# A nanobody against a Telluribacter response regulator

The binder covers a proline-rich surface on a response regulator from Telluribacter, where a short stretch of helix meets neighbouring loops. The target sequence shown may be just one domain of the protein.

Target: MLNNVLVIDDDETSIFVTKHRIIKSGFAKNVLSFTYSHQAISYLEQLPSLTDAAPDMIFLDLNMPFMNGWKFLDLFTQHFLPRFPTTTVCILSSLIPSEEVKSTIPPYVIAFINKPLSTPDLEALINHENLESYFRSTSSNLQG

Starting nanobody (VHH): EVQLVESGGGLVQAGGSLRLSCVASGIKGGLNFMAWYRQPPGNERDWVATIMGGKLYYADSVKGRFTVSRDNAKNTLYLQMNSLEPEDTATYYCWDYNRRIWGQGTLVTVSS

Here is the predicted structure of the unmutated complex.
């Protein structure tokens, strides 16, 4: 189970659905949400480096007013990734980039999911190799 | 079974130079998403430098003195450290963003 998750999305209905499914599935203990990227930036600025309070995952919408998800990712790579090297990002958006664009994105972005977040999407994340330490894979093939 | 092993640490006089190596085994796609961190004795681990898809980022305290490079044929990430200061004394670690693993660390001691 992840400890801390952020949801950054300007759509309050999307936030509600996303938070509900994350909590209901047992994917994470704590979920914070922000309707603007700059609010999430301000929150992250307050955290100590390498803190246990650092987000384990950020669910990030790409299409947001003022600061879109792409600009958020640029700032995250430059200013926050050094402080939170283990944080992962899941793009959760109606605007999924092309495979060519995906190939240029840093590896801490581990998934690209169309809204709304579904139960199968969460199951795929639970089985993701980069999240294995947060979950005991009960669906492992018993060889490893 | 990706492993990261740092080497090249040691004792050096202030103003001197060292080159650290981080040898990676089992890595596919080269060493495009890596970082160097350091942990001074009795202190928290601090960020030093990052290579991210051809972009290089450095902590302000090391800009102009430290350079990250790589040799994909040897699966090795390097940290060239010049104009070393006593404040650079630390155990240096490499981090792989893809595999999410740390190396074991190599100790650098800079004497005044």
């Amino acid at each position: 189970m992840l400890n801390n998750v952020l949801v950054i999305d300007d759509d309050e209905t999307s936030i509600f659905v996303t938070k509900h499914r994350i909590i209901k599935s047992g994917f994470a203990k704590n979920v914070l949400s922000f309707t603007y990227s700059h609010q999430a930036i301000s929150y992250l600025e307050q955290l100590p480096s390498l803190t246990d309070a650092a987000p384990d995952m950020i669910f990030l919408d790409l299409n947001m007013p003022f600061m879109n998800g792409w600009k958020f990712l640029d700032l995250f790579t430059q200013h926050f990734l050094p402080r939170f090297p283990t944080t992962t990002v899941c793009i959760l958006s109606s605007l999924i980039p092309s495979e060519e664009v995906k190939s240029t994105i840093p590896p801490y972005v581990i998934a690209f999911i169309n809204k709304p977040l579904s139960t199968p999407d969460l199951e795929a994340l639970i089985n993701h190799e980069n999240l294995e330490s947060y979950f005991r894979s009960t669906s492992s093939n018993l060889q490893g | 079974e990706v492993q990261l092993v740092e080497s090249g640490g040691g004792l050096v006089q202030a103003g001197g130079s060292l080159r650290l190596s981080c040898v990676a085994s089992g890595i596919k796609g080269g060493l495009n998403f890596m970082a160097w961190y350091r942990q001074p004795p009795g202190n928290e681990r601090d960020w030093v430098a990052t290579i991210m898809g051809g972009k290089l980022y450095y902590a302000d305290s090391v800009k102009g003195r430290f350079t990250v490079s790589r040799d994909n044929a040897k699966n090795t990430l390097y940290l060239q450290m010049n104009s070393l200061e006593p404040e650079d004394t630390a155990t240096y670690y490499c981090w792989d963003y893809n595999r999410r693993i740390w190396g074991q660390g190599t100790l650098v001691t800079v004497s005044s």

Residues are numbered sequentially along each chain, not by an antibody scheme. All structures and effects on binding come from computational prediction, and none is measured.

At the start, the binder's CDR2 lies against the target's T77, Q78 and P106, while CDR1 reaches P107. CDR3 spreads across the target's L81, P85, T86, P107 and N130. The binder's framework residues Y37, W47 and W102 help cover the target's P82 and P85. Each round makes its replacements in the best design so far and is judged against it.

## CDR3 and the neighbouring loops

Is the predicted effect of Y57->F/Y97->N on affinity positive, negative or null? Strongly negative. The binder's Y57, in CDR2, rests against the target's T77 and Q78, and Y97, in CDR3, covers the target's L81 and P85. The variant has no reliable placement on the target. Trading a ring for a small amide plausibly uncovers the nonpolar L81 and P85, but this round cannot divide the blame between the replacements.

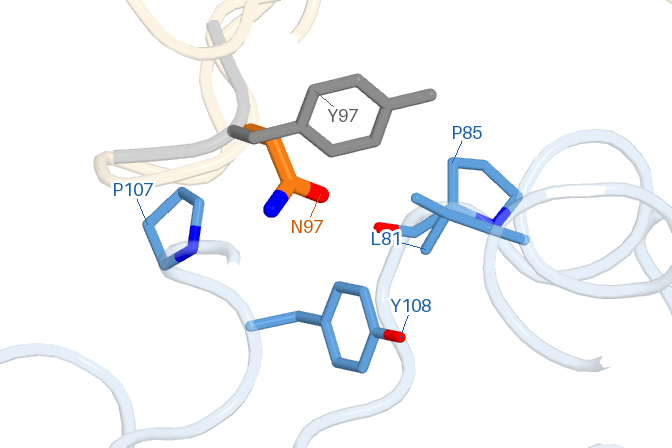
Y97->N near the target's L81, P85, P107 and Y108, with the variant laid onto the earlier pose, the old side chain gray, the new one orange and target residues blue. Throughout, dashed lines are the polar contacts of just the one model drawn; the discussion ignores those that don't recur across predictions.

Does M34->A/N98->Y help, hurt or leave binding alone? It is predicted to help, and both replacements are kept. Position 34, in CDR1, has no lasting contact with the target as either residue. Position 98, in CDR3, touches the target's P107 before and after. A tyrosine ring offers a proline more surface than asparagine does, but an indirect effect of A34 could also contribute.

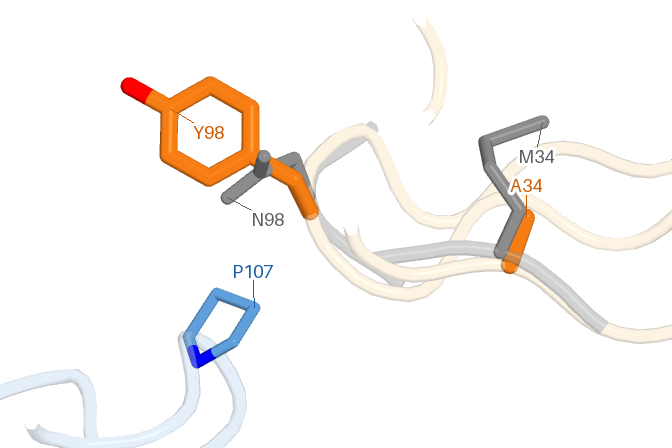
N98->Y and M34->A, shown with the target's P107.

Would you regret ordering R100->S? Probably, since predicted binding gets much worse. The binder's R100, in CDR3, hydrogen-bonds to the backbone of the target's T86 and lies along T86, T88 and N130. With serine, the model cannot settle on a bound arrangement. Serine probably lacks the reach to replace arginine's long chain and hydrogen-bonding tip.

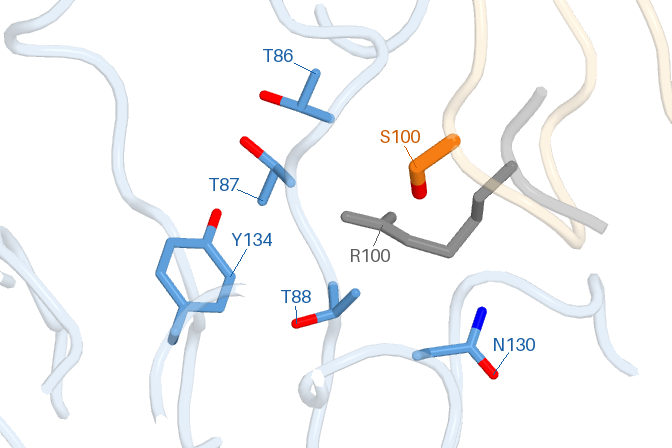
R100->S beside the target's T86, T87, T88, N130 and Y134.

Does Y97->Q improve recognition of the target? No, predicted recognition worsens sharply. The binder gives up the ring that covers the target's L81 and P85, and its placement becomes uncertain. Here position 97 changes alone, which suggests that a flexible polar amide is a poor substitute for a broad aromatic face.

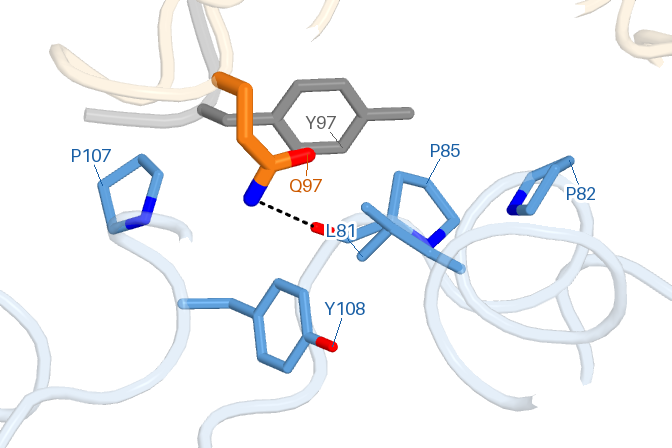
Y97->Q among the target's L81, P82, P85, P107 and Y108.

## CDR1 and CDR2, between the helix and the P107 loop

In the model, does M52->A tighten or loosen the complex? It loosens it. The binder's M52, in CDR2, spans the target's helical T77 and loop residue P106. The alanine variant yields no dependable complex, and a lone methyl group is probably too short to fill that space.

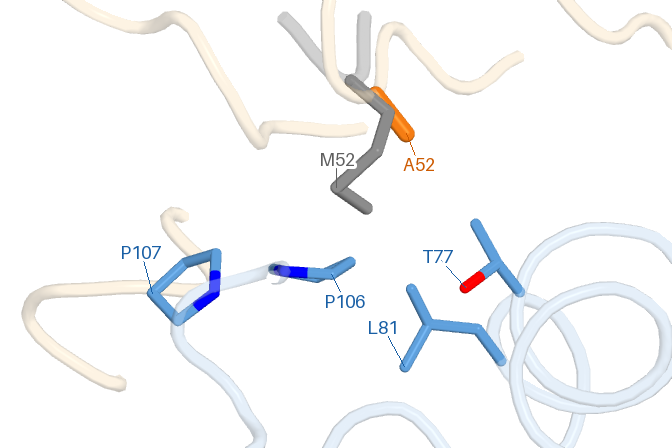
M52->A with the target's T77, L81, P106 and P107.

Would M52->V hurt how this binder sticks? Yes, it is predicted to hurt. Valine still meets the target's P106 but loses T77. New contacts from the binder's F33 to the target's P106, and from its Y37 to the target's L50, do not compensate. Since alanine and valine are both nonpolar, methionine's advantage seems to be its length and flexibility.

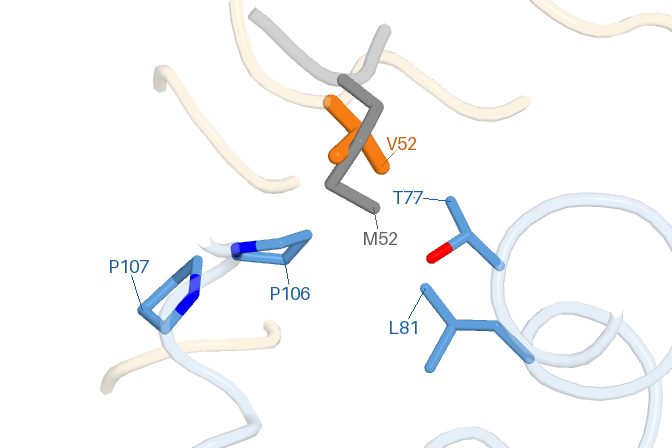
M52->V with the target's T77, L81, P106 and P107.

Is the expected effect of F33->L on affinity positive, negative or null? Positive, and the leucine is carried forward. In CDR1, the binder's F33 touches only the target's P107, whereas L33 also reaches L81 and Y108. A branched aliphatic side chain apparently fits among them better than a flat ring. Elsewhere, the binder's M52 gains the target's P107, and R100 rests against and hydrogen-bonds to the target's Y134. The binder's Y57 slips off the target's Q78.

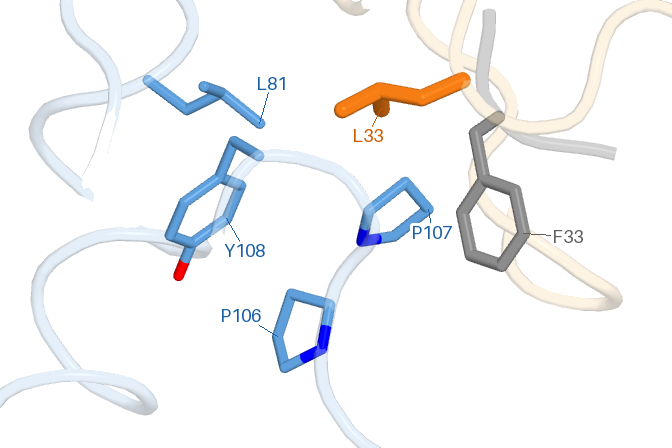
F33->L amid the target's L81, P106, P107 and Y108.

How does Y57->F rate on its own: helpful, harmful or neutral? Very harmful, by prediction. The binder's Y57 leans on the target's T77, while F57 keeps no consistent contact, and a new contact between the binder's Y98 and the target's N130 does not make up for it. Only a hydroxyl is removed. It may suit this polar edge of the helix, but it shows no hydrogen bond to the target, so the contacts leave the size of the loss unexplained.

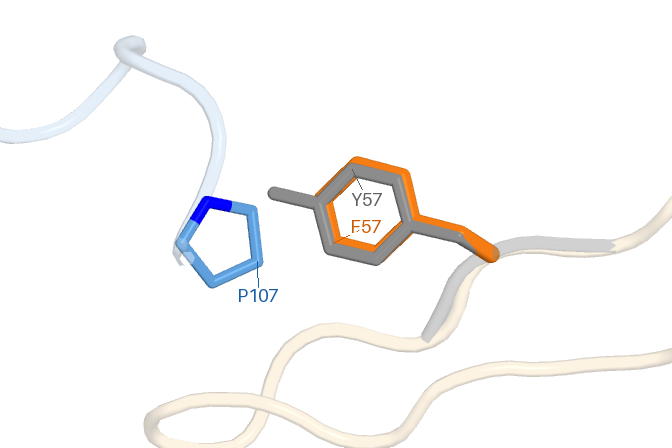
Y57->F with the target's P107, the old binder laid onto the new pose.

Is L33->H an order you would regret? Probably, as binding is predicted to weaken. Histidine keeps the target's P107 but loses L81 and Y108. The binder's R100 also loses its hold on the target's Y134 and a hydrogen bond to the N130 backbone, although the binder's Y57 regains the target's Q78. Like phenylalanine, histidine is flat and misses part of the patch that leucine covers, so shape may matter as well as polarity.

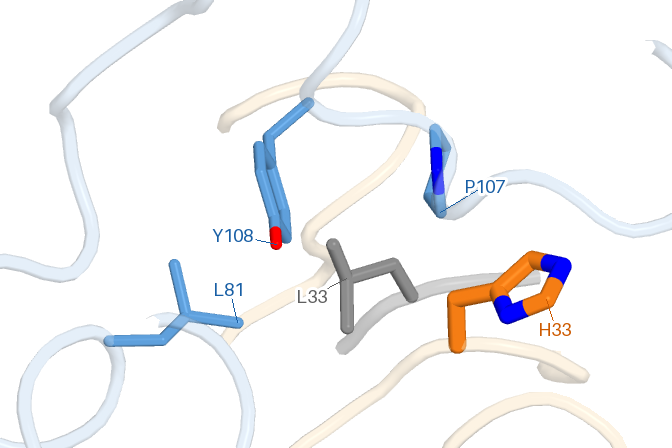
L33->H next to the target's L81, P107 and Y108.

## The aromatic positions of CDR3

Does W95->H/Y97->L confer better recognition of the target? No, it is far worse in the prediction. The binder's W95 lies over the target's P85 and T86 and hydrogen-bonds to the P85 backbone, while Y97 covers L81 and P85. With both replaced, no trustworthy complex emerges. Smaller side chains may leave P85 poorly covered, though neither replacement is isolated here.

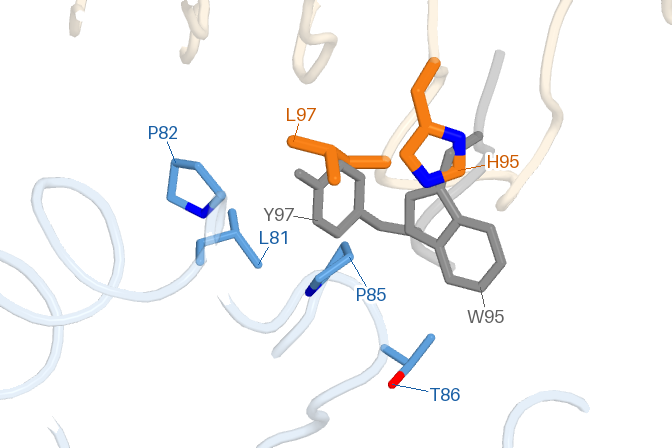
Y97->L and W95->H with the target's L81, P82, P85 and T86.

Does Y98->I tighten or loosen the modelled complex? It loosens it. In the best design so far, the binder's Y98 now lies against the target's I110 and H128 and hydrogen-bonds to E129. Isoleucine loses all of these and touches the target's P107 instead, while the binder's backbone keeps its hydrogen bond to the target's N130. Tyrosine seems to suit this mixed surface by combining a long ring with a polar tip.

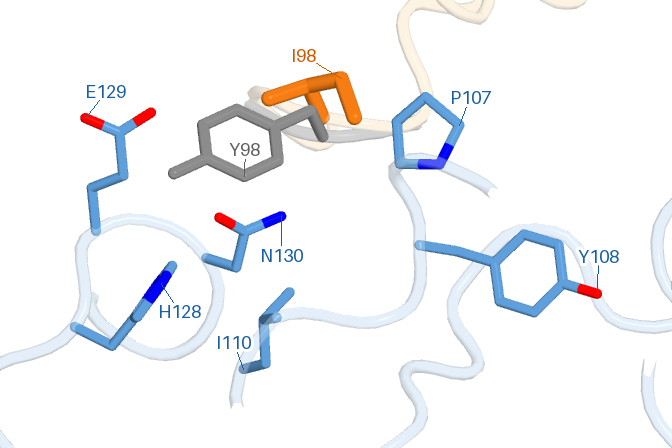
Y98->I with the target's P107, Y108, I110, H128, E129 and N130.

Would Y97->W hurt the binder's grip? No, it is predicted to help, and it is kept. Where tyrosine covers the target's L81 and P85, tryptophan extends to T88, Y108, I110 and N130 and hydrogen-bonds to the P85 backbone. The larger ring system, with its NH donor, plausibly links the two target loops while keeping the aromatic face that glutamine lacks. The gain comes even though the binder's R100 lets go of the target's Y134.

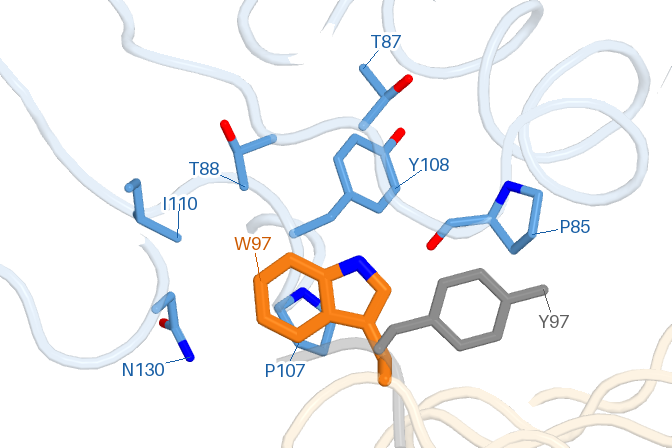
Y97->W surrounded by the target's P85, T87, T88, P107, Y108, I110 and N130.

## The polar rim

Is the computed effect of G54->D/R99->H on affinity positive, negative or null? Positive, so both stay. Neither position 54 in CDR2 nor position 99 in CDR3 holds a persistent target contact, before or after. A salt bridge appears between the binder's K28 and the target's E129. The replacements may act through loop shape or overall charge, but their own contacts explain nothing, and neither can be credited alone.

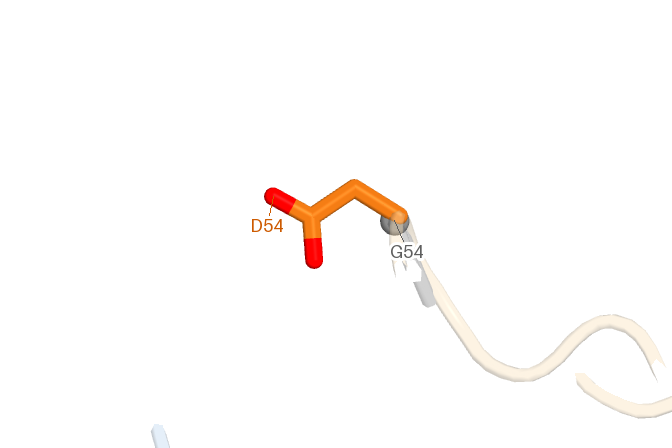
G54->D, with no target residue close enough to be drawn.

Does Y98->K/R100->S count as helpful, harmful or neutral? It is predicted to be very harmful. Lysine might seem a natural partner for the target's E129, yet K98 loses tyrosine's contact and hydrogen bond there, keeping only the backbone bond to the target's N130. S100 loses arginine's hold on the target's T86. The binder's K28 salt bridge also disappears, as does a hydrogen bond from its W97 to the target's T87 backbone. R100->S is already very damaging alone, so the lysine's share is unknown.

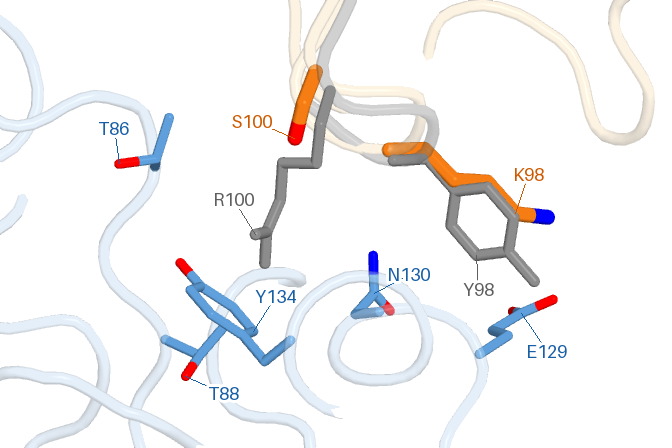
Y98->K and R100->S near the target's T86, T88, E129, N130 and Y134.

Would ordering K28->S be cause for regret? Not really, since predicted binding is about the same, and the best design so far keeps its lysine. Serine at this CDR1 position gives up the salt bridge to the target's E129 and makes no regular contact in its place. Exposed salt bridges often add little because water competes for both charges. This one is therefore unlikely to explain the gain from G54->D/R99->H.

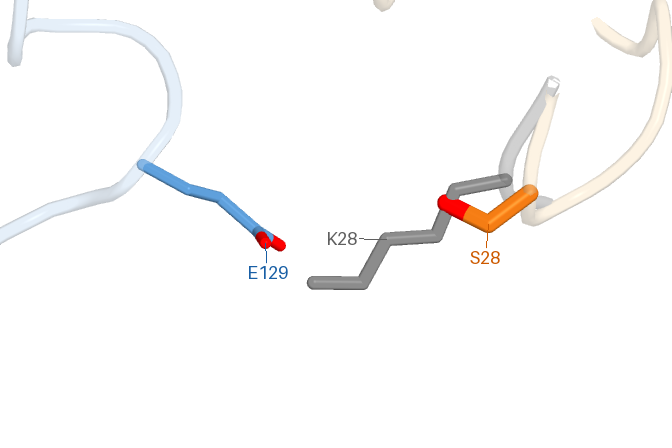
K28->S opposite the target's E129.

## Around the target's P85 and P107

Does L33->F improve recognition in this background? No, predicted recognition falls steeply. The restored phenylalanine touches the target's P106 and P107 but abandons L81 and Y108. The binder's M52 loses the target's P107, Y57 loses T77, and K28 loses E129. New contacts from the binder's W97 to the target's L81 and P85, and from R100 to N130, do not offset this. The ring again appears to fit less well than leucine, and may displace its neighbours.

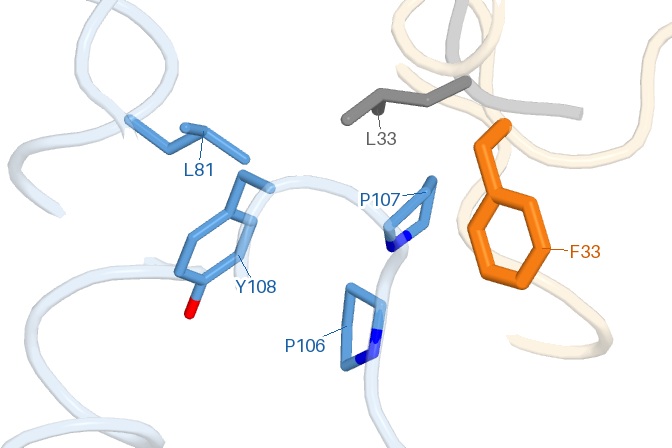
L33->F among the target's L81, P106, P107 and Y108.

In the model, does Y57->T/W95->M tighten or loosen the complex? It loosens it greatly. The binder's Y57 lies against the target's T77 and Q78, and W95 against P85 and T86. Without these rings, the binder finds no well-defined position. Threonine keeps a hydroxyl but lacks tyrosine's reach, and methionine lacks tryptophan's flat face. Either or both could account for the loss.

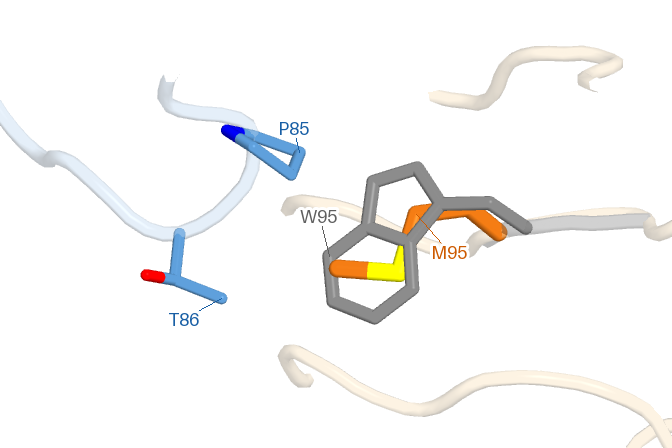
W95->M beside the target's P85 and T86.

## The whole interface

The best design overall carries F33->L/M34->A/G54->D/Y97->W/N98->Y/R99->H. It is predicted to bind far better than the starting nanobody, and its interface is modelled with confidence.

Final design: EVQLVESGGGLVQAGGSLRLSCVASGIKGGLNLAAWYRQPPGNERDWVATIMGDKLYYADSVKGRFTVSRDNAKNTLYLQMNSLEPEDTATYYCWDWYHRIWGQGTLVTVSS

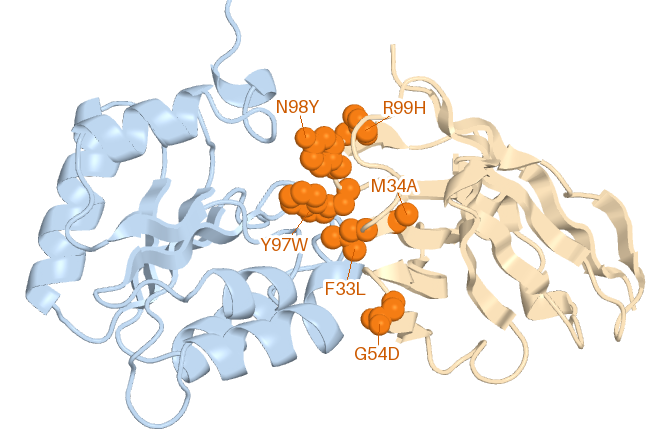
The whole final complex, with the target pale blue, the binder pale orange and the side chains that differ from the start as orange spheres.

The predictions favor close nonpolar coverage of the target's prolines, with hydrogen bonds to the loop backbone from P85 to T87. The binder's position 97 does best with a large aromatic, tryptophan above tyrosine, and position 100 with a long arginine reaching the target's T86. Position 33 favors leucine against the target's L81, P107 and Y108, and position 52 favors methionine stretching from the target's T77 to P106 and P107.

At the edges, the predictions favor tyrosine at binder position 57, beside the target's T77 and Q78, and at position 98, beside E129. W95 is worth keeping over the target's P85 and T86, although it is only ever replaced together with another residue. The framework's Y37 and W47 cover the target's P82 but are untested. A34, D54 and H99 arrive in paired replacements and have uncertain individual value, while the K28 salt bridge appears dispensable.

In the binder, the predictions argue against flat rings at 33, short side chains at 52 or 100, removal of the hydroxyl at 57, a polar amide at 97 and isoleucine at 98.